User: The target is a phage protein from Pseudomonadota.

Target sequence: MQKLTLDYIKSLIVNADYQRFGDALTVCVLTLKNGFTVTGESACINKADFDADIGQKIAYDNAVEKIWQLEGYLAVQRKYEAAL

Starting antibody Fv, with heavy (HC) and light (LC) chains each numbered sequentially: VH: DVQLQESGPSLVKPSQTLSLTCSVTGDSISNDWWSWIRKFPGNRLEYMGYVSNERIIFYNPSLKSRISITRDTSKNQYYLDLNSVTTEDTATYYCANDSPYYWGQGTLVTVSA VL: DIVLTQSPATLSVTPGNSVSLSCRASQSVRDNLHWYQQKSHESPRLLIKYADELDSGIPSRFRGRGRGTRFRLSINSVETEDFGMYFCQQNYRQLVTFGGGTKLEIK

A model of the two together, with the target as the first chain:
Amino acid sequence: MQKLTLDYIKSLIVNADYQRFGDALTVCVLTLKNGFTVTGESACINKADFDADIGQKIAYDNAVEKIWQLEGYLAVQRKYEAAL
Amino acid sequence: DVQLQESGPSLVKPSQTLSLTCSVTGDSISNDWWSWIRKFPGNRLEYMGYVSNERIIFYNPSLKSRISITRDTSKNQYYLDLNSVTTEDTATYYCANDSPYYWGQGTLVTVSA
Amino acid sequence: DIVLTQSPATLSVTPGNSVSLSCRASQSVRDNLHWYQQKSHESPRLLIKYADELDSGIPSRFRGRGRGTRFRLSINSVETEDFGMYFCQQNYRQLVTFGGGTKLEIK
């Protein structure tokens, strides 16, 4: 199986949007080249420690992890279909 | 070939804003994500953040609201602004692409009264 | 944040001998671990990307291996041009981090 790389994952991303909900939750929405979207979330237990930059960092990374899972599944599905 | 060159002052006084320019040649800055990285005395490297051709921006939380990274595609340049500097910000500053596979030559910035 | 720990801090070697440098990540980076050489007064030079892929123009005496949390850079038959600093770097998360470096020096 050809290696799935972060360079490839990043090449799929065309937009990132962030939204705060209250003062404890950050949501990141990544839009992919094909129009599909994934979300990532970050929640802070201590409101006094909440930092917008940390929330965005975590939410983005969590959204990218979903892309890793989707592309991993797709690679395995393509291999399975080629063997039919 | 992509080439990156940093420019700006070599000396900045405490409490001022450190401002640097990265000039990119050999490709349009619209085609990649672009980073700032600094190397402190003692060889410690710190990733500062990036700006992408999609206006996707990231700042290292350790720099909080002191940092701004912007770009000007018409000049094929991107910029670092670091506010309220102290002597702890003395470092060699590099521009680079996002990965970061291609680095500029670096520019030493000293923060001193 | 993902912490990269390099060992040893300094490695003394006679040219012609082989060495191995270590980089350990505090959590898995899969194969998103890259190696750089930096000589005095120069910018970092990419040697190995994705743990084991030799960058174009890098001599084949350089080899990378590892996955997950444990990585090594090997240099077979060290040449005088190889002395300098070596850094590992991960970009698995958007906050890129670097190892503290290994100084390769002449014995």

Model: All structures and binding outcomes here are computed, not measured.

User: Characterise the effect of LC R93K+Q94V on binding.

Model: Favourable: predicted binding improves. In CDR-L3, V94 gives up glutamine's hydrogen bond to the target's K57 backbone but packs against helical K57, Y60 and D61, keeping a backbone bond to D61. K93 still touches D61 but loses the salt bridge to E65, while HC S65 gains a bond to target D53. Compact nonpolar packing may outweigh the losses, though neither mutation is tested alone. This becomes the reference, the design that variants build on until one beats it.

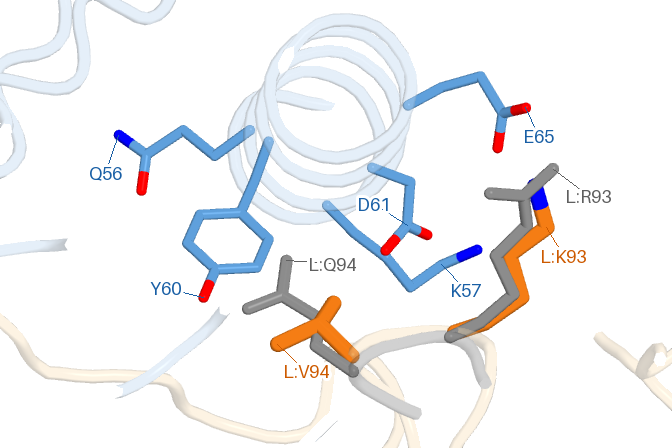
LC R93K+Q94V beside target K57, Y60, D61 and E65, with old side chains gray, new ones orange and target residues blue. Each close-up shows one of several predicted models, with close polar atoms joined by dashes; a bond that most other predictions lack is treated as absent in the text.

User: What affinity change is expected for HC I56L + LC N32M?

Model: A predicted increase, making this the new reference. In CDR-L1, asparagine only grazes target L6 and W68, whereas the longer, nonpolar methionine packs against both. In CDR-H2, L56 keeps target I13 and V14 but releases N15. HC N53 and R55 gain bonds to the backbone of target V14 and A16, and HC Y50 to Y60. The HC S65 bond and LC R30's packing on W68 disappear. Either mutation could drive the gain.

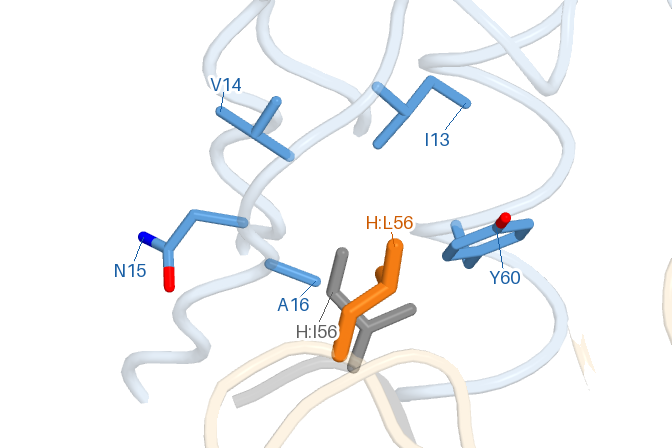
HC I56L beside target I13, V14, N15 and A16.

User: Will the target be bound less tightly after HC N53M + LC R30F?

Model: Yes, far less tightly in the prediction, with no reliable binding pose. Methionine cannot reproduce N53's side-chain bond to the target's V14 backbone, nor phenylalanine R30's salt bridge to E65. The reference stays.

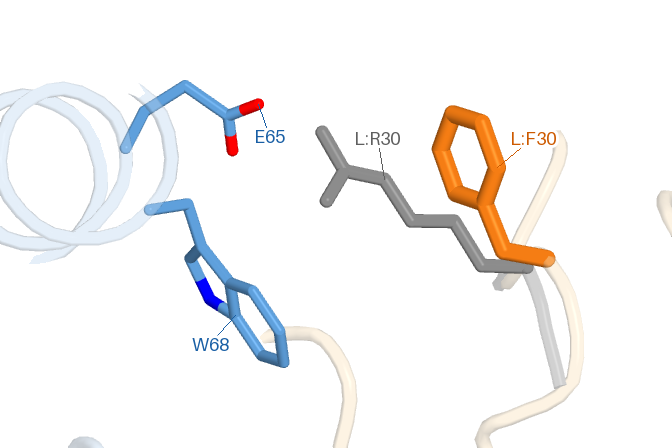
LC R30F near target E65 and W68, overlaid on the earlier design's pose.

User: True or false: HC F58W + LC L95N would outperform the reference.

Model: False, it is predicted to underperform badly and finds no convincing placement. Both original residues pack against target K57, whose long hydrocarbon stem suits nonpolar neighbours. Added bulk on one side and polarity on the other may spoil that fit.

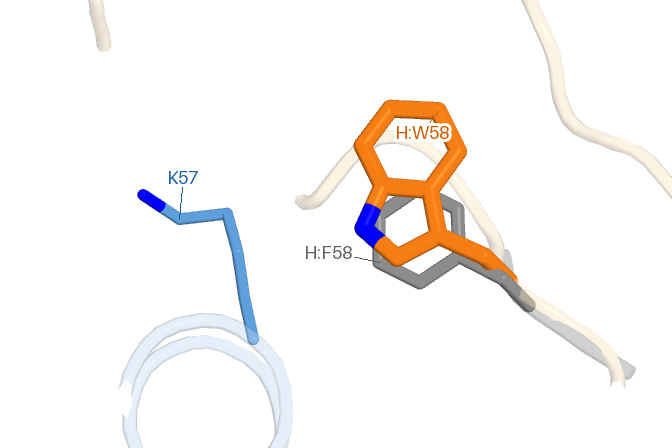
HC F58W near target K57, superimposed on the earlier design's pose.

User: How does HC F58I + LC R30H affect binding?

Model: Unfavourably: predicted binding suffers greatly, and the docking is uncertain. Isoleucine removes the flat ring against target K57, and histidine, short and mostly neutral, is a poor substitute for arginine opposite E65.

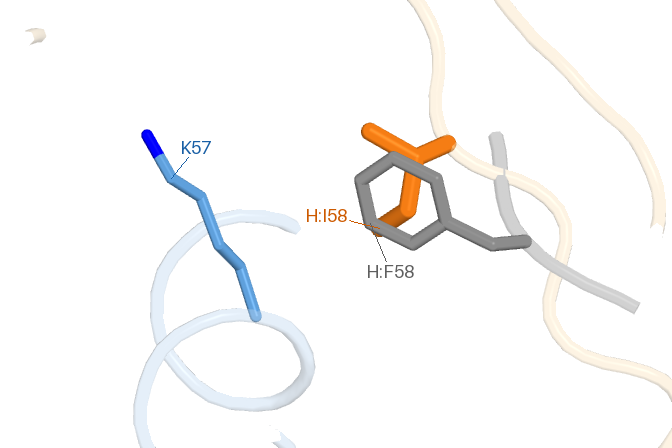
HC F58I beside target K57.

User: What is the expected affinity change for HC D98I+Y101W?

Model: A large predicted decrease, without a trustworthy pose. In CDR-H3, isoleucine removes D98's salt bridge to target K10. Y101 only brushes target D7, so the lost charge is the more obvious suspect, though tryptophan's bulk may contribute.

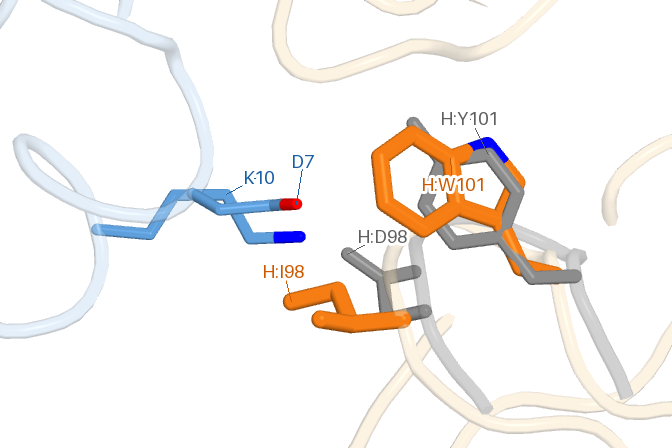
HC D98I+Y101W near target D7 and K10, laid onto the earlier design's pose.

User: Does HC R55T+F58E loosen binding?

Model: Yes, greatly, according to the model, which cannot place this variant with confidence. R55 packs and hydrogen-bonds with target N15 and pairs backbones with A16; threonine offers much less reach. Glutamate might attract target K57, but it sacrifices F58's ring packing.

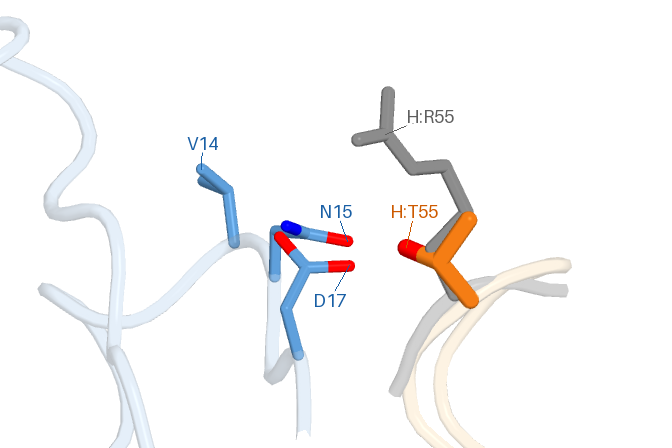
HC R55T near target V14, N15 and D17, overlaid on the earlier design's pose.

User: True or false: LC Y92W+L95S would beat the reference.

Model: False, it is predicted to fall far short, with no dependable pose. Tryptophan lacks the hydroxyl that Y92 offers target E65, and small, polar serine probably leaves K57 less covered than leucine does.

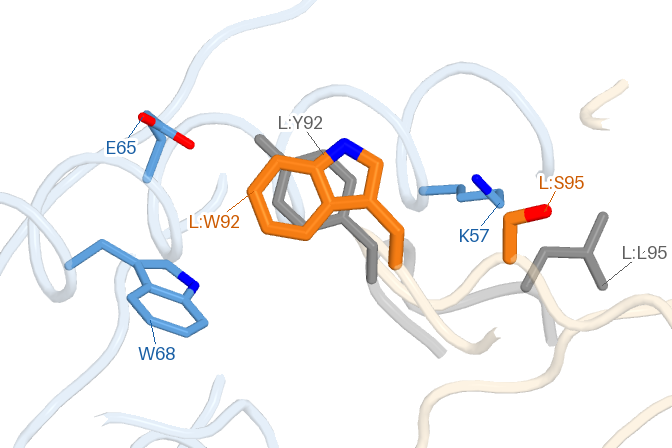
LC Y92W+L95S beside target K57, E65 and W68.

User: Characterise the effect of HC L56I + LC K93V.

Model: Unfavourable: modelled binding suffers severely. I56 regains target N15, but the HC N53 and R55 bonds to the target's backbone vanish, as does HC S99's bond to K10. LC Y50 gains a bond to the L6 backbone. Those N53 and R55 bonds first appeared with leucine, suggesting that its shape seats CDR-H2 better on the strand. V93 still touches acidic D61, but its lack of charge could also matter.

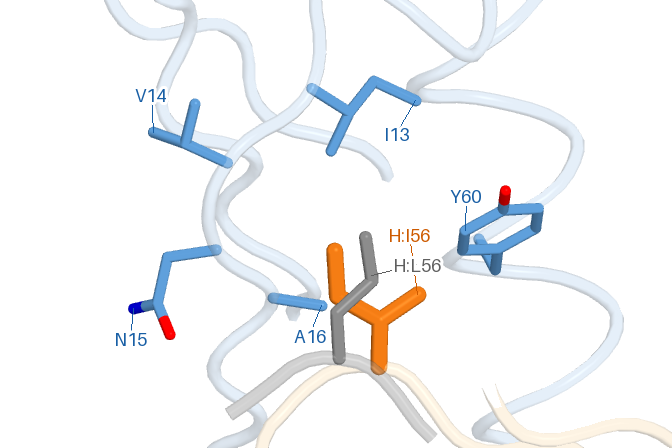
HC L56I beside target I13, V14, N15 and A16.

User: What affinity change is expected for LC R30L+Y50F?

Model: A steep predicted decrease, and the binding mode is unresolved. Leucine cannot form the salt bridge to target E65. In CDR-L2, Y50 packs on target T5 and hydrogen-bonds to D7; phenylalanine keeps the ring but drops the hydroxyl. Their separate costs are unknown.

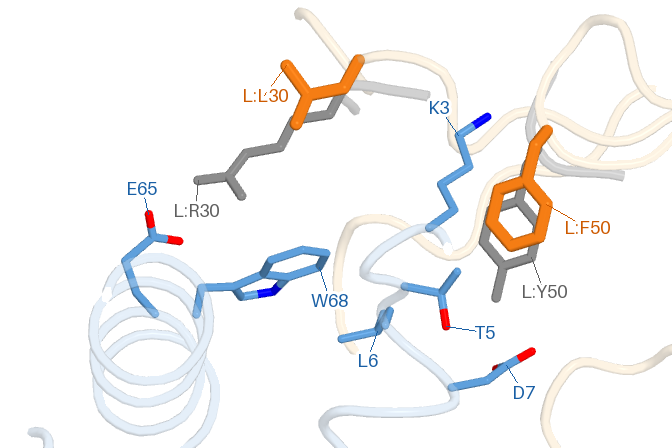
LC R30L+Y50F beside target T5, D7, E65 and W68.

User: Will the target be held less tightly after HC S99F + LC M32F?

Model: Yes, much less tightly, as predicted. F99 loses serine's hydrogen bonds to target D7 and K10 and only skims D7. F32 keeps W68 but loses L6, and HC L56 slips off target V14. A rigid ring may span L6 and W68 less well than flexible methionine.

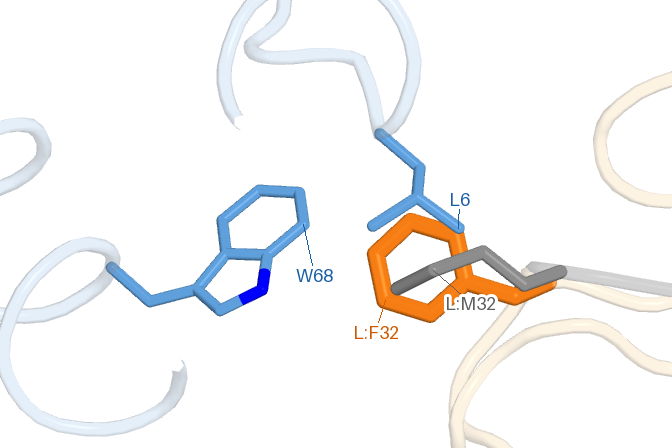
LC M32F beside target L6 and W68.

User: True or false: HC Y50I+L56M would outperform the reference.

Model: False, it is expected to do far worse, and no clear pose emerges. Isoleucine removes Y50's hydrogen bond to target Y60 along with its ring, and methionine may fit I13 and V14 less snugly than branched leucine.

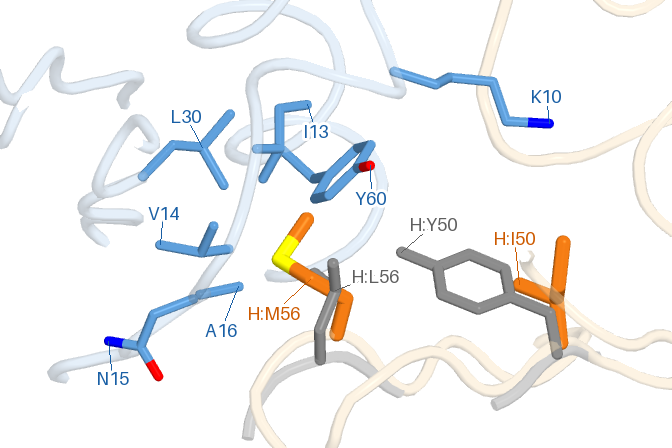
HC Y50I+L56M near target I13, V14 and Y60, superimposed on the earlier design's pose.

User: What does LC Y50W+V94P do to binding?

Model: Predicted binding suffers heavily, leaving the pose in doubt. Proline has no backbone NH, so it probably breaks V94's bond to target D61. Tryptophan puts a larger ring, without a hydroxyl, beside T5 and D7.

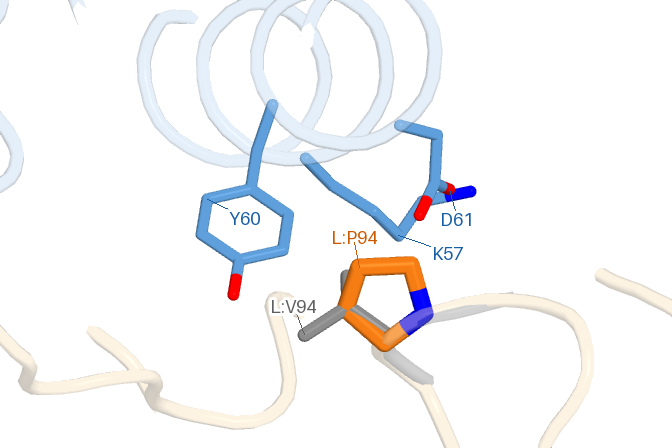
LC V94P near target K57, Y60 and D61, laid onto the earlier design's pose.

User: What is the expected affinity change for HC R55H + LC Y50H?

Model: A predicted decrease, so the reference stands. H55 keeps the packing on target N15 and the backbone pairing with A16, but loses the bond to N15. H50 loses the D7 bonds and only grazes K3 and T5, while HC S99 releases K10. Nothing evident replaces these contacts.

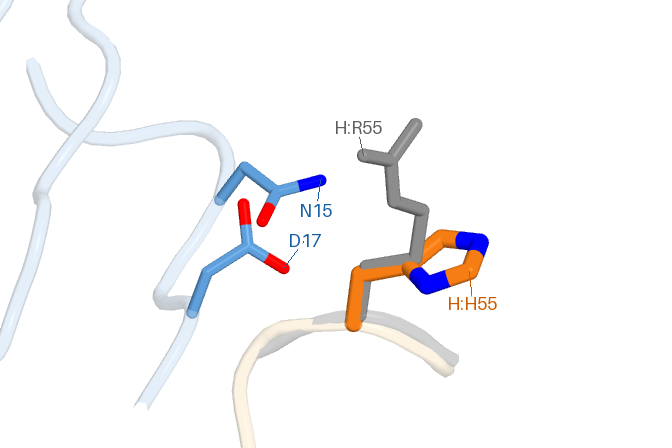
HC R55H beside target N15 and D17.

User: Will the target be bound less tightly after HC P100G + LC Y50D?

Model: No, it is predicted to be bound more tightly, and this becomes the reference. D50 also loses the D7 bonds and hardly touches target T5, but neighbouring LC K49 now forms a salt bridge with D7. Removing the ring may give that lysine access. Position 100 makes no steady contact with either residue, though glycine could relax CDR-H3. HC S99 loses its bonds to target D7 and K10, and HC Y50 its bond to Y60, so contacts only partly explain the gain.

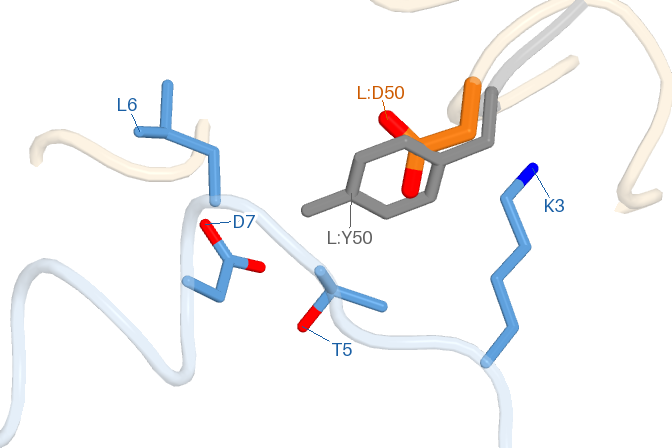
LC Y50D beside target K3, T5, L6 and D7.

User: True or false: HC Y50V + LC V94F would beat the reference.

Model: False, it is predicted to trail far behind. V50 loses a faint contact with target Y60. F94 keeps only K57, losing Y60 and D61, backbone bond included. HC R55 parts from target A16, and HC P61 from D53 and I54. New contacts, from HC L56 to A16, HC F58 to Y60 and LC D52 to K3, suggest a shifted interface, perhaps because phenylalanine is too large.

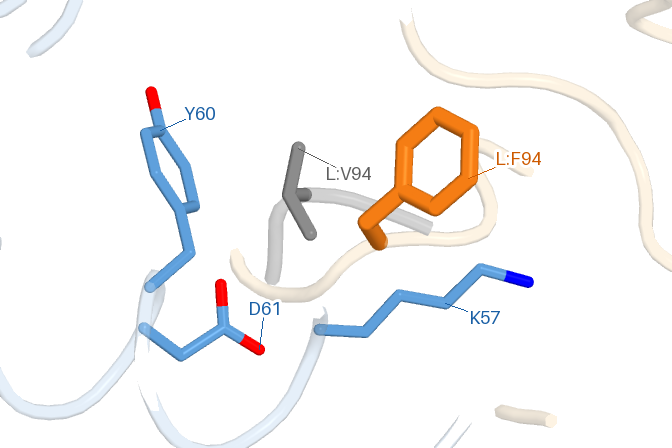
LC V94F beside target K57, Y60 and D61.

User: Characterise the effect of HC N53W+F58W.

Model: Unfavourable: predicted binding drops sharply. W53 loses the bond to the target's V14 backbone and makes no lasting contact. W58 still packs on target K57, but LC D1 loses its salt bridge to that lysine, possibly through crowding. The reference stays.

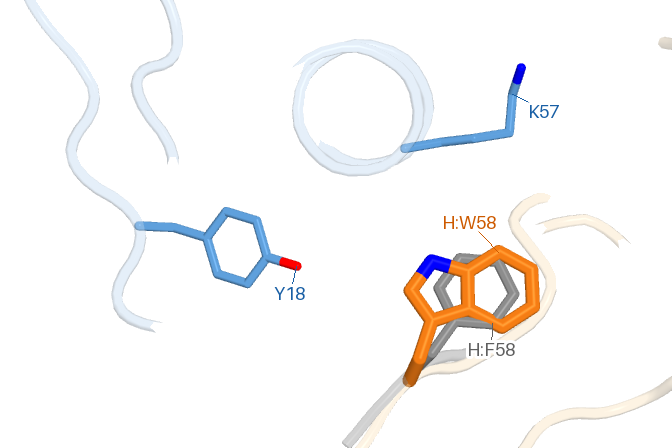
HC F58W beside target Y18 and K57.

User: Which design is best overall, and what does this target want from a binder?

Model: The best carries HC I56L+P100G and LC N32M+Y50D+R93K+Q94V. It has a confidently modelled interface and is predicted to bind far better than the starting design.

Final sequence: VH: DVQLQESGPSLVKPSQTLSLTCSVTGDSISNDWWSWIRKFPGNRLEYMGYVSNERLIFYNPSLKSRISITRDTSKNQYYLDLNSVTTEDTATYYCANDSGYYWGQGTLVTVSA VL: DIVLTQSPATLSVTPGNSVSLSCRASQSVRDMLHWYQQKSHESPRLLIKDADELDSGIPSRFRGRGRGTRFRLSINSVETEDFGMYFCQQNYKVLVTFGGGTKLEIK

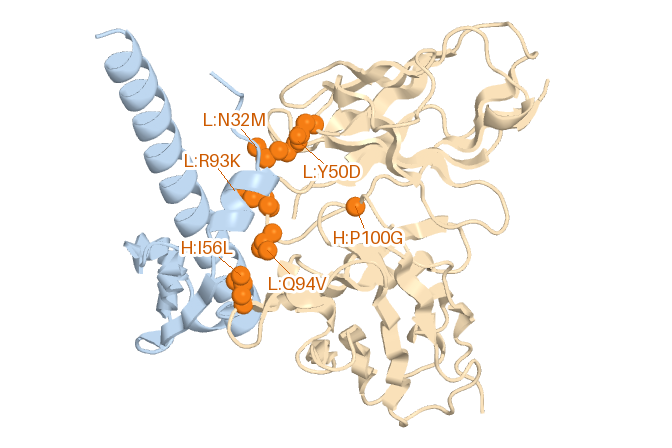
The final complex, with the target pale blue, the binder pale orange and side chains changed from the start as orange spheres.

The predictions favour well-fitted nonpolar side chains: compact LC V94 against target K57, Y60 and D61; HC F58, HC P61 and LC L95 around K57; flexible LC M32 across L6 and W68; and HC L56 and W33 at I13. Along the target's strand, they favour polar HC N53 bonding to V14 and HC R55 pairing backbones with A16.

They also favour complementary charges: acidic HC D98, LC D1 and LC D31 opposite target K10, K57 and K3, and basic LC R30 and K49 opposite E65 and D7, with LC Y92 also hydrogen-bonding to E65. The tyrosine bonds from LC 50 to D7 appear replaceable.

Because mutations come in pairs, individual blame is tentative. Still, the predictions argue against removing the charge at LC 30 or HC 98, replacing HC F58 or N53, making LC 95 polar, placing proline at LC 94, or putting phenylalanine at LC 32 or 94.